The target is 2-hydroxychromene-2-carboxylate isomerase.

Target sequence: MGGGMRQLDWYFDFISPFSYLQSELLHTLPADIEIRFKPVLFAGLLNHWDNKGPAEIPPKRLWTFEHCAWLAHKHGVKLTAPAHHPFNPLPLLRLCIALGGTQEVVRRLFRYVWRDGHLPTEAEHWQALLRELRATTEMLDAPHVKQQLRNNGEQAIAAGVFGVPTAVVDGRSFWGLDATDMLIAYLHGDPFFQSEQLKLAQTLPQGVHRNKT

Starting minibinder: SKSSRSELVDLFEAKLKKLFSSVSGASGASLSISDYWEVQEDMEEIFWKFLEKLMQNSDDDDDDDDDDDATPVSYEEMMRRFRKYMKKLRRLLR

Computed backbone of the complex, before any changes:
């Protein structure tokens, strides 16, 4: 039974409704895939790549939440948005790491936000969640928890991850919920991934820079 | 009030400036990627704390329909200053 397990790094942030939606679909991956859950601060990826998040552009924010609602409907996933977005994801990211970053923890924390519609700033709901998970607020401030979140960010950058969710397997990145079918095809050995068509796409020359000053 | 929100944005920037100065004050300053992420996280925490205060000032008033929508301008100023310091921090990254 051993020998065949492939490791997939799944980078995500609880601020991302697309990460929530993909988290509810991960069961569709082949059974021989071991998922390593990698909570990462999405704002850190945006800052590193000098990019704006979708919520920073008002019409893109509107599209994002309309699109998420459609995709949740299409996949039969319950979606109840939190009271506002964006929100501070650090308590959720740190709690996830503090509790070992397991599939069950990741699922519960995503559902707290995107299925139940709650935020860490809702003191009674948050404290009830901490009791359910047998966690304390001191665990979030532990140095090793904060260091692991930073390490995940460093690893994400080194792997070329620029957004969430992103799956990385065999050195290949599959960015976003929309890449789920491509990821599954890859994992099943679709010959497209050894094709000249893909190779040409990967080597498309960059256009001429007008000015580098 | 409007003055209170403007003072909040200025205090926010002062805290970002102080944090940035603590890692950039020495000549030849550069940051390891680990230190960069740590300072960035600290700036994120400052941002969220001040955003919460900004929202509380907006919520403390009654349904006063006077167009004191300084909150959108104050938020936009906070974001502009936050992005300014994120860019400065990136320049220190080895």
């Amino acid at each position: 039974m051993g020998g065949g397990m492939r490791q997939l790094d799944w980078y995500f942030d609880f601020i991302s409704p697309f990460s929530y939606l993909q988290s509810e679909l991960l069961h569709t991956l082949p059974a021989d895939i071991e998922i390593r859950f990698k909570p990462v601060l999405f704002a850190g990826l945006l800052n590193h790549w000098d990019n704006k998040g979708p919520a920073e552009i008002p019409p893109k924010r509107l599209w994002t939440f309309e699109h998420c609602a459609w995709l949740a409907h299409k996949h039969g996933v319950k979606l109840t948005a939190p009271a506002h977005h964006p929100f501070n994801p650090l308590p959720l990211l740190r709690l996830c790491i503090a509790l070992g970053g397991t599939q069950e923890v990741v699922r519960r924390l995503f559902r707290y936000v995107w299925r139940d519609g709650h935020l860490p700033t809702e003191a009674e709901h948050w404290q009830a969640l901490l009791r359910e998970l047998r966690a304390t607020t001191e665990m979030l401030d532990a140095p090793h928890v904060k260091q692991q979140l930073r390490n995940n960010g460093e690893q994400a950058i080194a792997a070329g991850v620029f957004g969430v969710p992103t799956a990385v397997v065999d050195g290949r990145s599959f960015w976003g919920l929309d890449a789920t079918d491509m990821l599954i095809a890859y994992l099943h050995g679709d010959p497209f991934f050894q094709s000249e068509q893909l190779k040409l796409a990967q080597t498309l020359p960059q256009g001429v820079h007008r000015n580098k000053t | 009030s409007k003055s209170s929100r403007s003072e909040l944005v200025d205090l926010f920037e002062a805290k970002l400036k102080k944090l940035f100065s603590s890692v950039s004050g020495a000549s030849g300053a550069s940051l390891s990627i680990s230190d960069y992420w740590e300072v960035q996280e600290d700036m994120e925490e400052i941002f969220w704390k001040f955003l919460e205060k900004l929202m509380q000032n907006s919520d403390d008033d009654d349904d006063d329909d006077d167009d004191d929508d300084a909150t959108p301008v104050s938020y936009e100023e906070m974001m502009r200053r936050f992005r300014k310091y994120m860019k400065k921090l990136r320049r220190l990254l080895r």

All structures and binding outcomes described here were predicted by computer rather than measured.

## Variant 1

Binder helix 2 changed Y to R at position 36, which had grazed target N47 and H48, and E to F at position 44, which had rested on target L90. Against the parent sequence, the variant likely tied on binding and was not kept. R36 found no stable partner while F44 lay against target L41 and A43, so a loss and a gain may have cancelled.

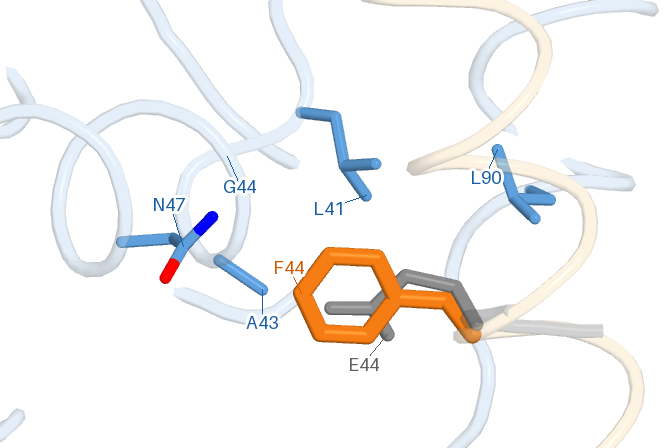
E to F at position 44 near target L41, A43 and L90, with the old side chain gray, the new one orange and target residues blue. Only one of the repeated predictions is pictured each time, with dashes for its possible hydrogen bonds; the text counts only contacts that most of the models share.

## Variant 2

Helix 2 changed Q to W at position 40, E to G at 41 and E to Y at 44, and helix 3 changed R to P at 90. Q40 had brushed the target around G44, E44 had touched target L90, and E41 and R90 had formed salt bridges, to target R94/R150 and D50 respectively. The set was likely a setback and was discarded. Both aromatics packed near target A43, but the lost salt bridges and a helix-straining proline probably outweighed that.

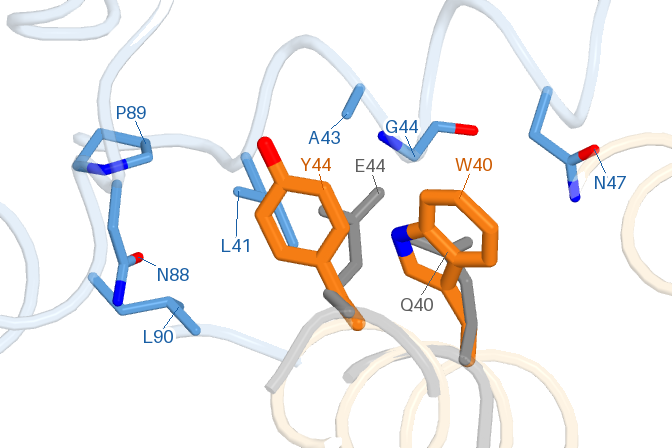
E to Y at 44 and Q to W at 40, near target A43, N47 and L90.

## Variant 3

The changes were W to D at position 37 and R to N at 90. W37, on helix 2, had lain against target G44, R150, G153 and I157, while R90 had held target N47, H48 and D50. Predicted affinity was severely compromised, and the parent stayed. No reliable pose emerged, perhaps because aspartate cannot fill a surface where glycines leave room for a broad ring.

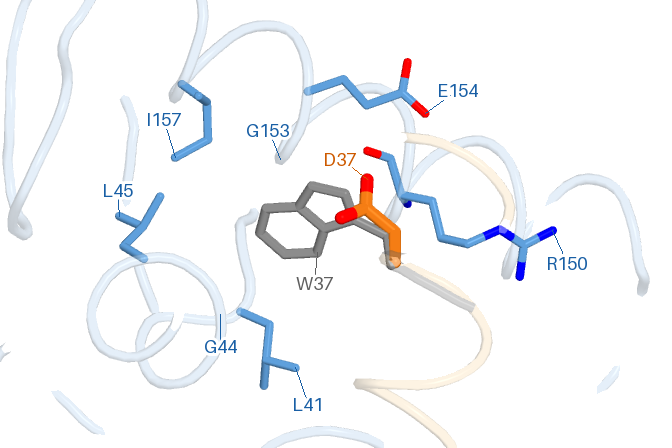
W to D at 37, overlaid on the parent's pose, near target G44, R150 and I157.

## Variant 4

Helix 2 changed S to R at position 34, at the fringe of target Q147, R150 and E154, and W to I at 48, which had covered the target loop from P86 to P89. The expected effect on affinity was strongly detrimental, and neither change was kept. The binder could not be placed confidently; the loop may need a flat ring, though R34 could share the blame.

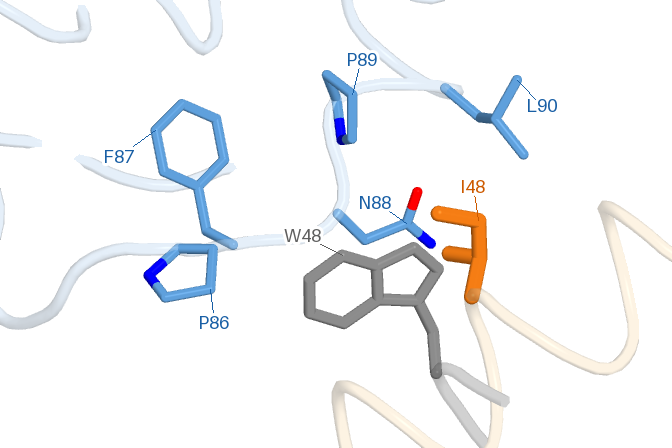
W to I at 48, beside target P86, F87 and N88.

## Variant 5

The changes were V to I at position 9 in helix 1 and M to R at 55 in helix 2; neither had touched the target consistently. Predicted binding placed the variant above the parent sequence, which it replaced. I9 remained outside the interface, but R55 reached target H84 and binder Y75 settled on target P86. Arginine's long reach plausibly extended the interface.

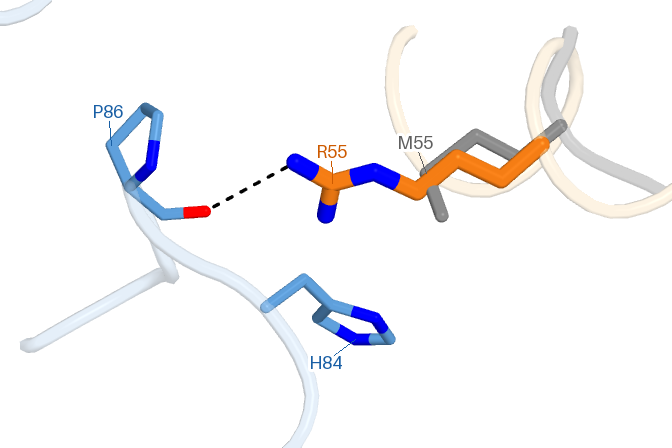
M to R at 55, near target H84 and P86.

## Variant 6

This variant changed I to R at position 33, W to H at 37, F to N at 82 and M to T at 86. I33 had touched target E154, W37 had filled its patch nearby, and on helix 3, M86 and more faintly F82 had met target N47. It likely lost to the parent on binding and was dropped. R33 and H37 made polar bonds to target E154, but these apparently could not replace tryptophan's packing and binder R90's lost salt bridge.

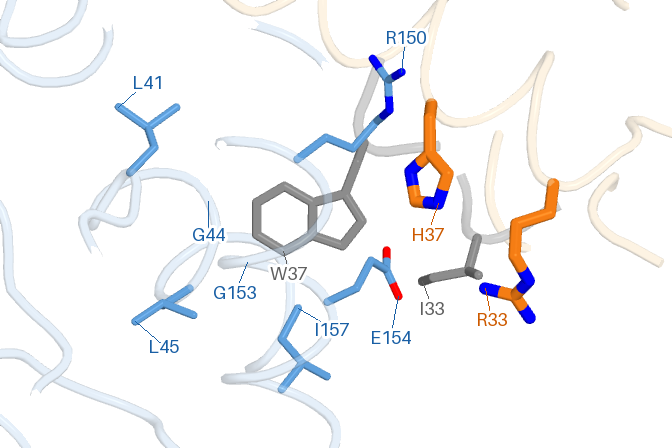
W to H at 37 and I to R at 33, near target R150, E154 and I157.

## Variant 7

The changes were E to P at position 44, E to R at 45, R to P at 55 and M to I at 86. These residues had contacted target L41, L90/R94, H84 and N47, respectively. Together the changes were likely a major setback and were rejected. No trustworthy pose was found. The prolines could have distorted helix 2, and R45 would have faced the like charge of target R94.

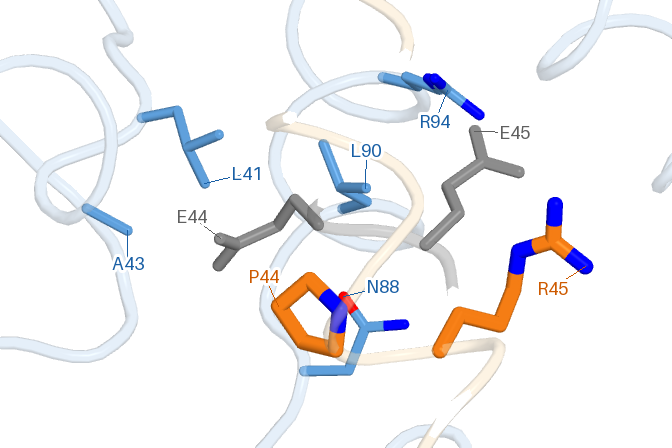
E to R at 45 and E to P at 44, near target L41, L90 and R94.

## Variant 8

The only change was Y to F at position 36, where tyrosine had just skimmed target N47 and H48. Predicted affinity improved, and this became the parent sequence. F36 packed against both residues, and binder W37 gained target L41 and L45, although a few contacts elsewhere lapsed. Removing the hydroxyl probably let the ring sit closer.

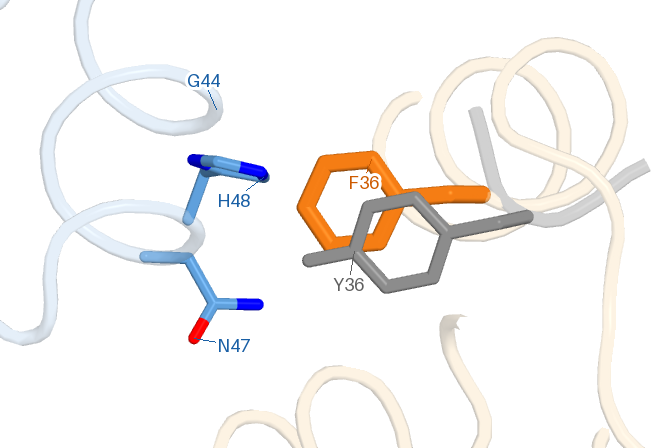
Y to F at 36, beside target G44, N47 and H48.

## Variant 9

This variant changed F to E at position 36, E to Q at 44, R to G at 55 and M to F at 86. The old residues had met target N47/H48, L41, H84 and N47, respectively. The expected effect on affinity was detrimental, so the parent stood. E36 hydrogen-bonded to target H48 but left N47, Q44 made only glancing contact, and G55 lost target H84. F86 still touched target N47, but the thinner packing overall may explain the decline.

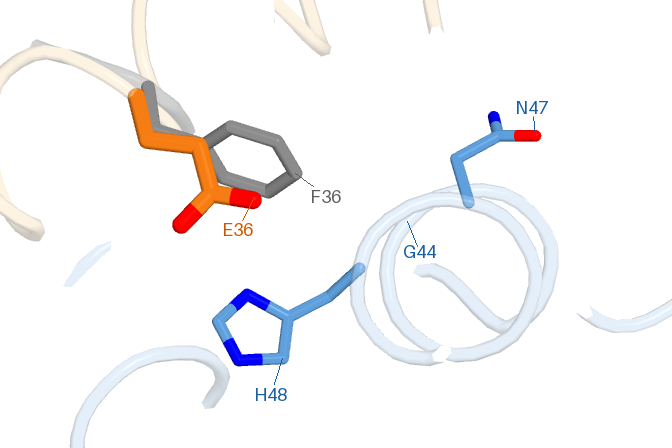
F to E at 36, beside target N47 and H48.

## Variant 10

The changes were F to M at position 36, which had covered target N47 and H48, and R to E at 90, which had bonded to target N47 and D50. Predicted binding fell below the parent sequence, and both were discarded. The new side chains only grazed the target, and E90 presumably suffered from placing negative charge near target D50.

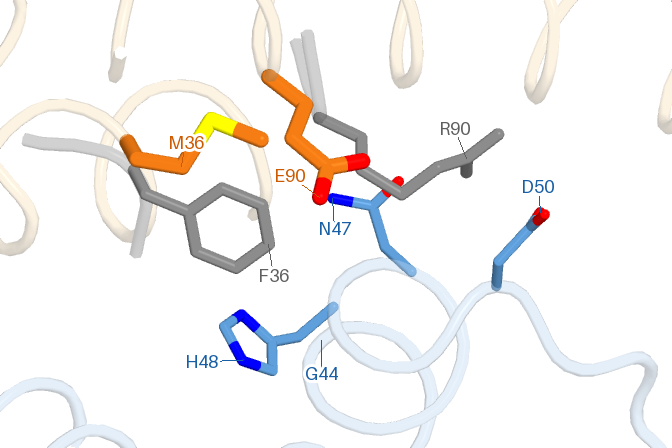
R to E at 90 and F to M at 36, near target N47, H48 and D50.

## Variant 11

Helix 1 changed S to A at position 6 and S to R at 24, both outside the interface. Helix 2 changed E to T at 44, against target L41, and W to F at 48, against target P86, F87 and N88. The variant likely beat the parent on binding, and all four changes were carried forward. F48 kept the loop contacts, T44 touched both target L41 and L90, and binder E45 gained a hydrogen bond to target N88. Smaller side chains may have fitted more snugly, though no change was tested alone.

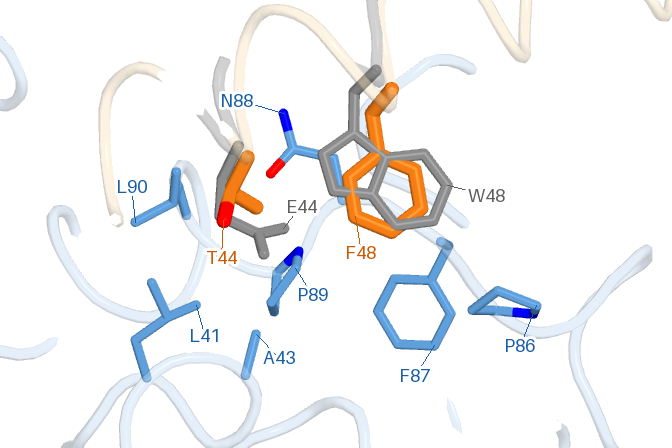
W to F at 48 and E to T at 44, near target L41, F87 and L90.

## Variant 12

The changes were Q to S at position 40, T to L at 44, F to N at 48 and M to N at 79 in helix 3. The old residues had met target A43/G44/N47, L41/L90, the P86 loop and E56, respectively. This was likely a large setback and was not kept. S40 lost contact, L44 traded target L90 for A43, N48 held only target N88, and N79 scarcely reached target E56. The shorter polar side chains probably left gaps.

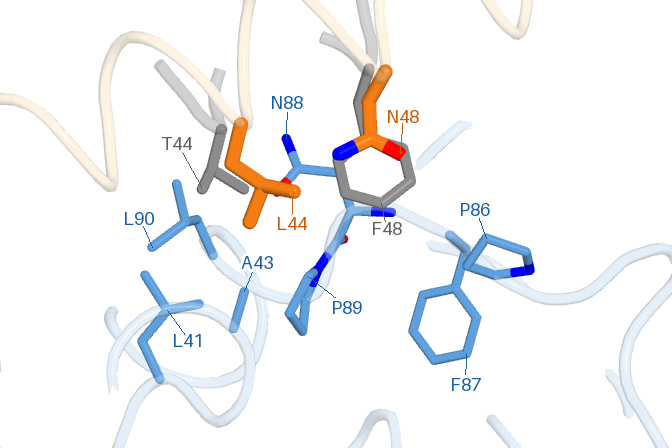
T to L at 44 and F to N at 48, near target L41, N88 and L90.

## Variant 13

Helix 1 changed D to A at position 10 and K to R at 17, neither in steady contact with the target. Predicted affinity was conserved, and the parent stayed. The replacements also made no lasting contact, which probably explains the tie.

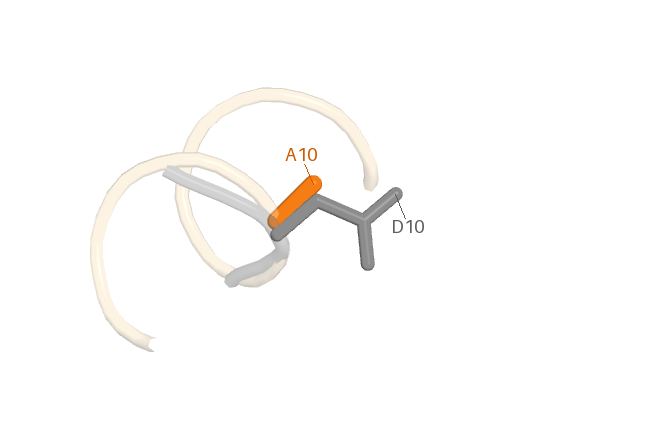
D to A at 10, with no target residue close enough to show.

## Variant 14

This variant changed E to G at positions 41 and 45, R to M at 55 and L to Q at 89. Both glutamates had paired with target R94, R55 had bonded to target H84, and L89, on helix 3, had brushed target N47. The expected effect on affinity was strongly detrimental, and the set was rejected. The salt bridges vanished, and M55 and Q89 held nothing. The glycines may also have loosened helix 2.

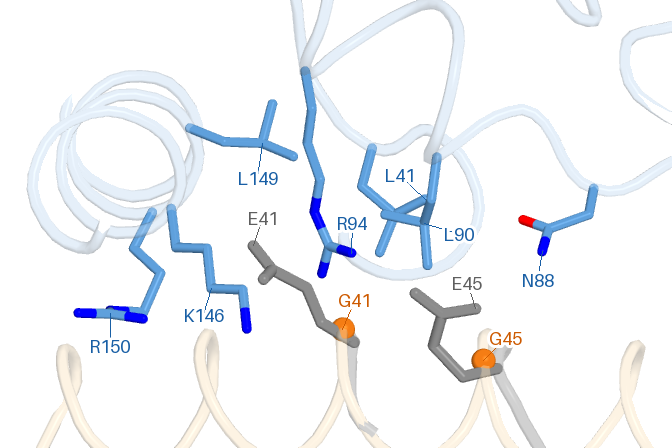
E to G at 41 and 45, near target L90, R94 and L149.

## Variant 15

Helix 1 changed G to K at position 25 and A to T at 26, both outside the interface. Predicted binding was level with the parent sequence, which was retained. Neither new residue engaged the target, so presumably little differed at the interface.

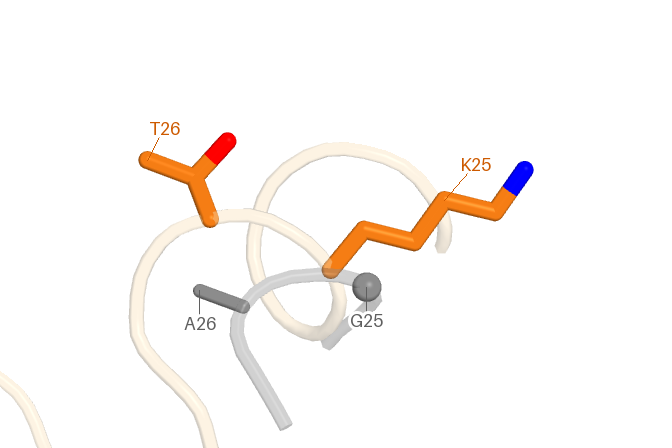
G to K at 25 and A to T at 26, with no target residue near enough to draw.

## Variant 16

The changes were W to A at position 37, which had spanned target V40, L41, G44, L45 and the R150 to I157 stretch, and R to H at 90, the partner of target N47 and D50. The variant likely lost heavily to the parent on binding and was dropped. A37 kept only target R150, H90 merely grazed target N47, and binder F36 lost its packing. Both replacements seemed too short.

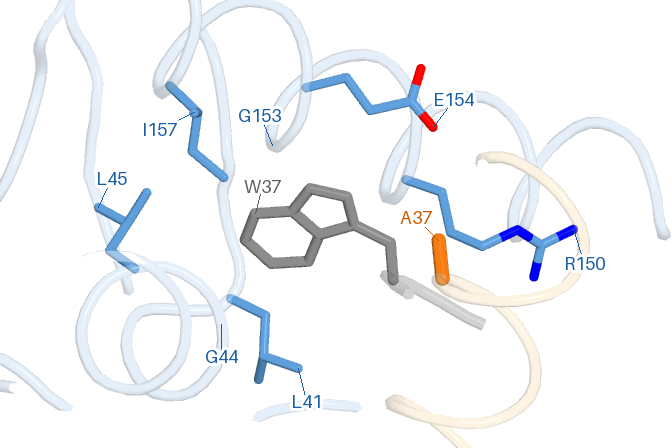
W to A at 37, near target L41, R150 and I157.

## Variant 17

The changes were K to R at position 17, outside the interface, and E to D at 38, which had lightly touched target R150 from helix 2. The pair was likely a wash and was not kept. D38 formed a salt bridge with target R150, so the contacts alone did not explain the tie.

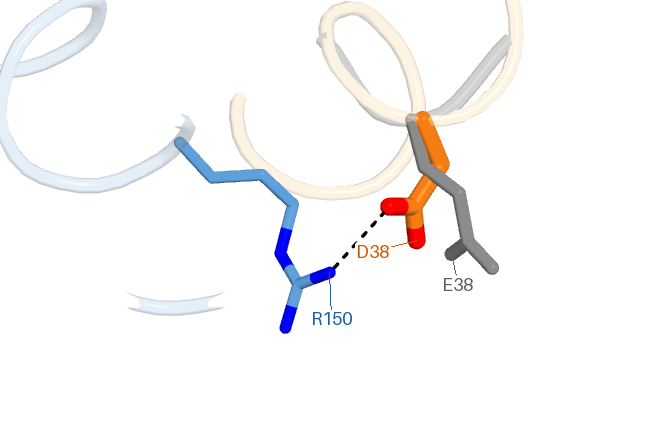
E to D at 38, beside target R150.

## What the target wants

The best design was variant 11, which also carried the changes from variants 5 and 8. It was predicted to bind far better than the start, with a confidently modelled interface.

Final sequence: SKSSRAELIDLFEAKLKKLFSSVRGASGASLSISDFWEVQEDMTEIFFKFLEKLRQNSDDDDDDDDDDDATPVSYEEMMRRFRKYMKKLRRLLR

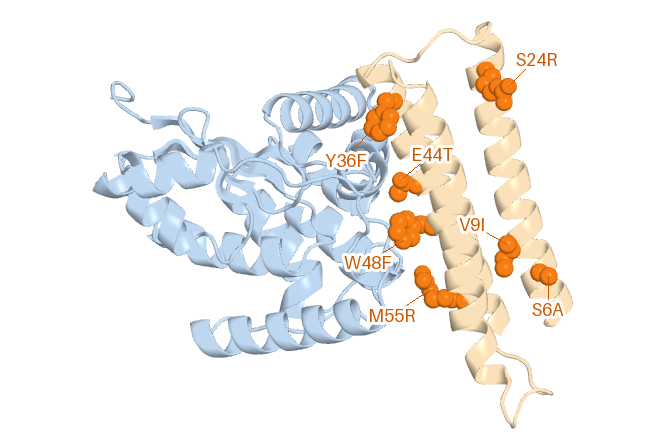
The final complex, with the target pale blue, the binder pale orange and side chains differing from the start as orange spheres.

On binder helix 2, the predictions favor tryptophan at 37 across target L41, G44, G153 and I157, phenylalanine at 36 against target N47 and H48, and an aromatic ring at 48 on the target's P86 loop. They favor glutamates at 41 and 45 facing target R94, glutamine at 40 bonding to target N47, and arginine at 55 reaching target H84. Threonine served at 44, though its own contribution was unclear.

On helix 3, they favor arginine at 90 for target N47 and D50, supported by binder M86 on target N47 and binder M79 and R83 at target E56.

Most of these preferences rest on combined changes, and only F36 was isolated. The predictions argue against shrinking W37, removing the ring at 48, losing or reversing the charges at 41, 45 and 90, and putting proline or glycine into the contacting helices.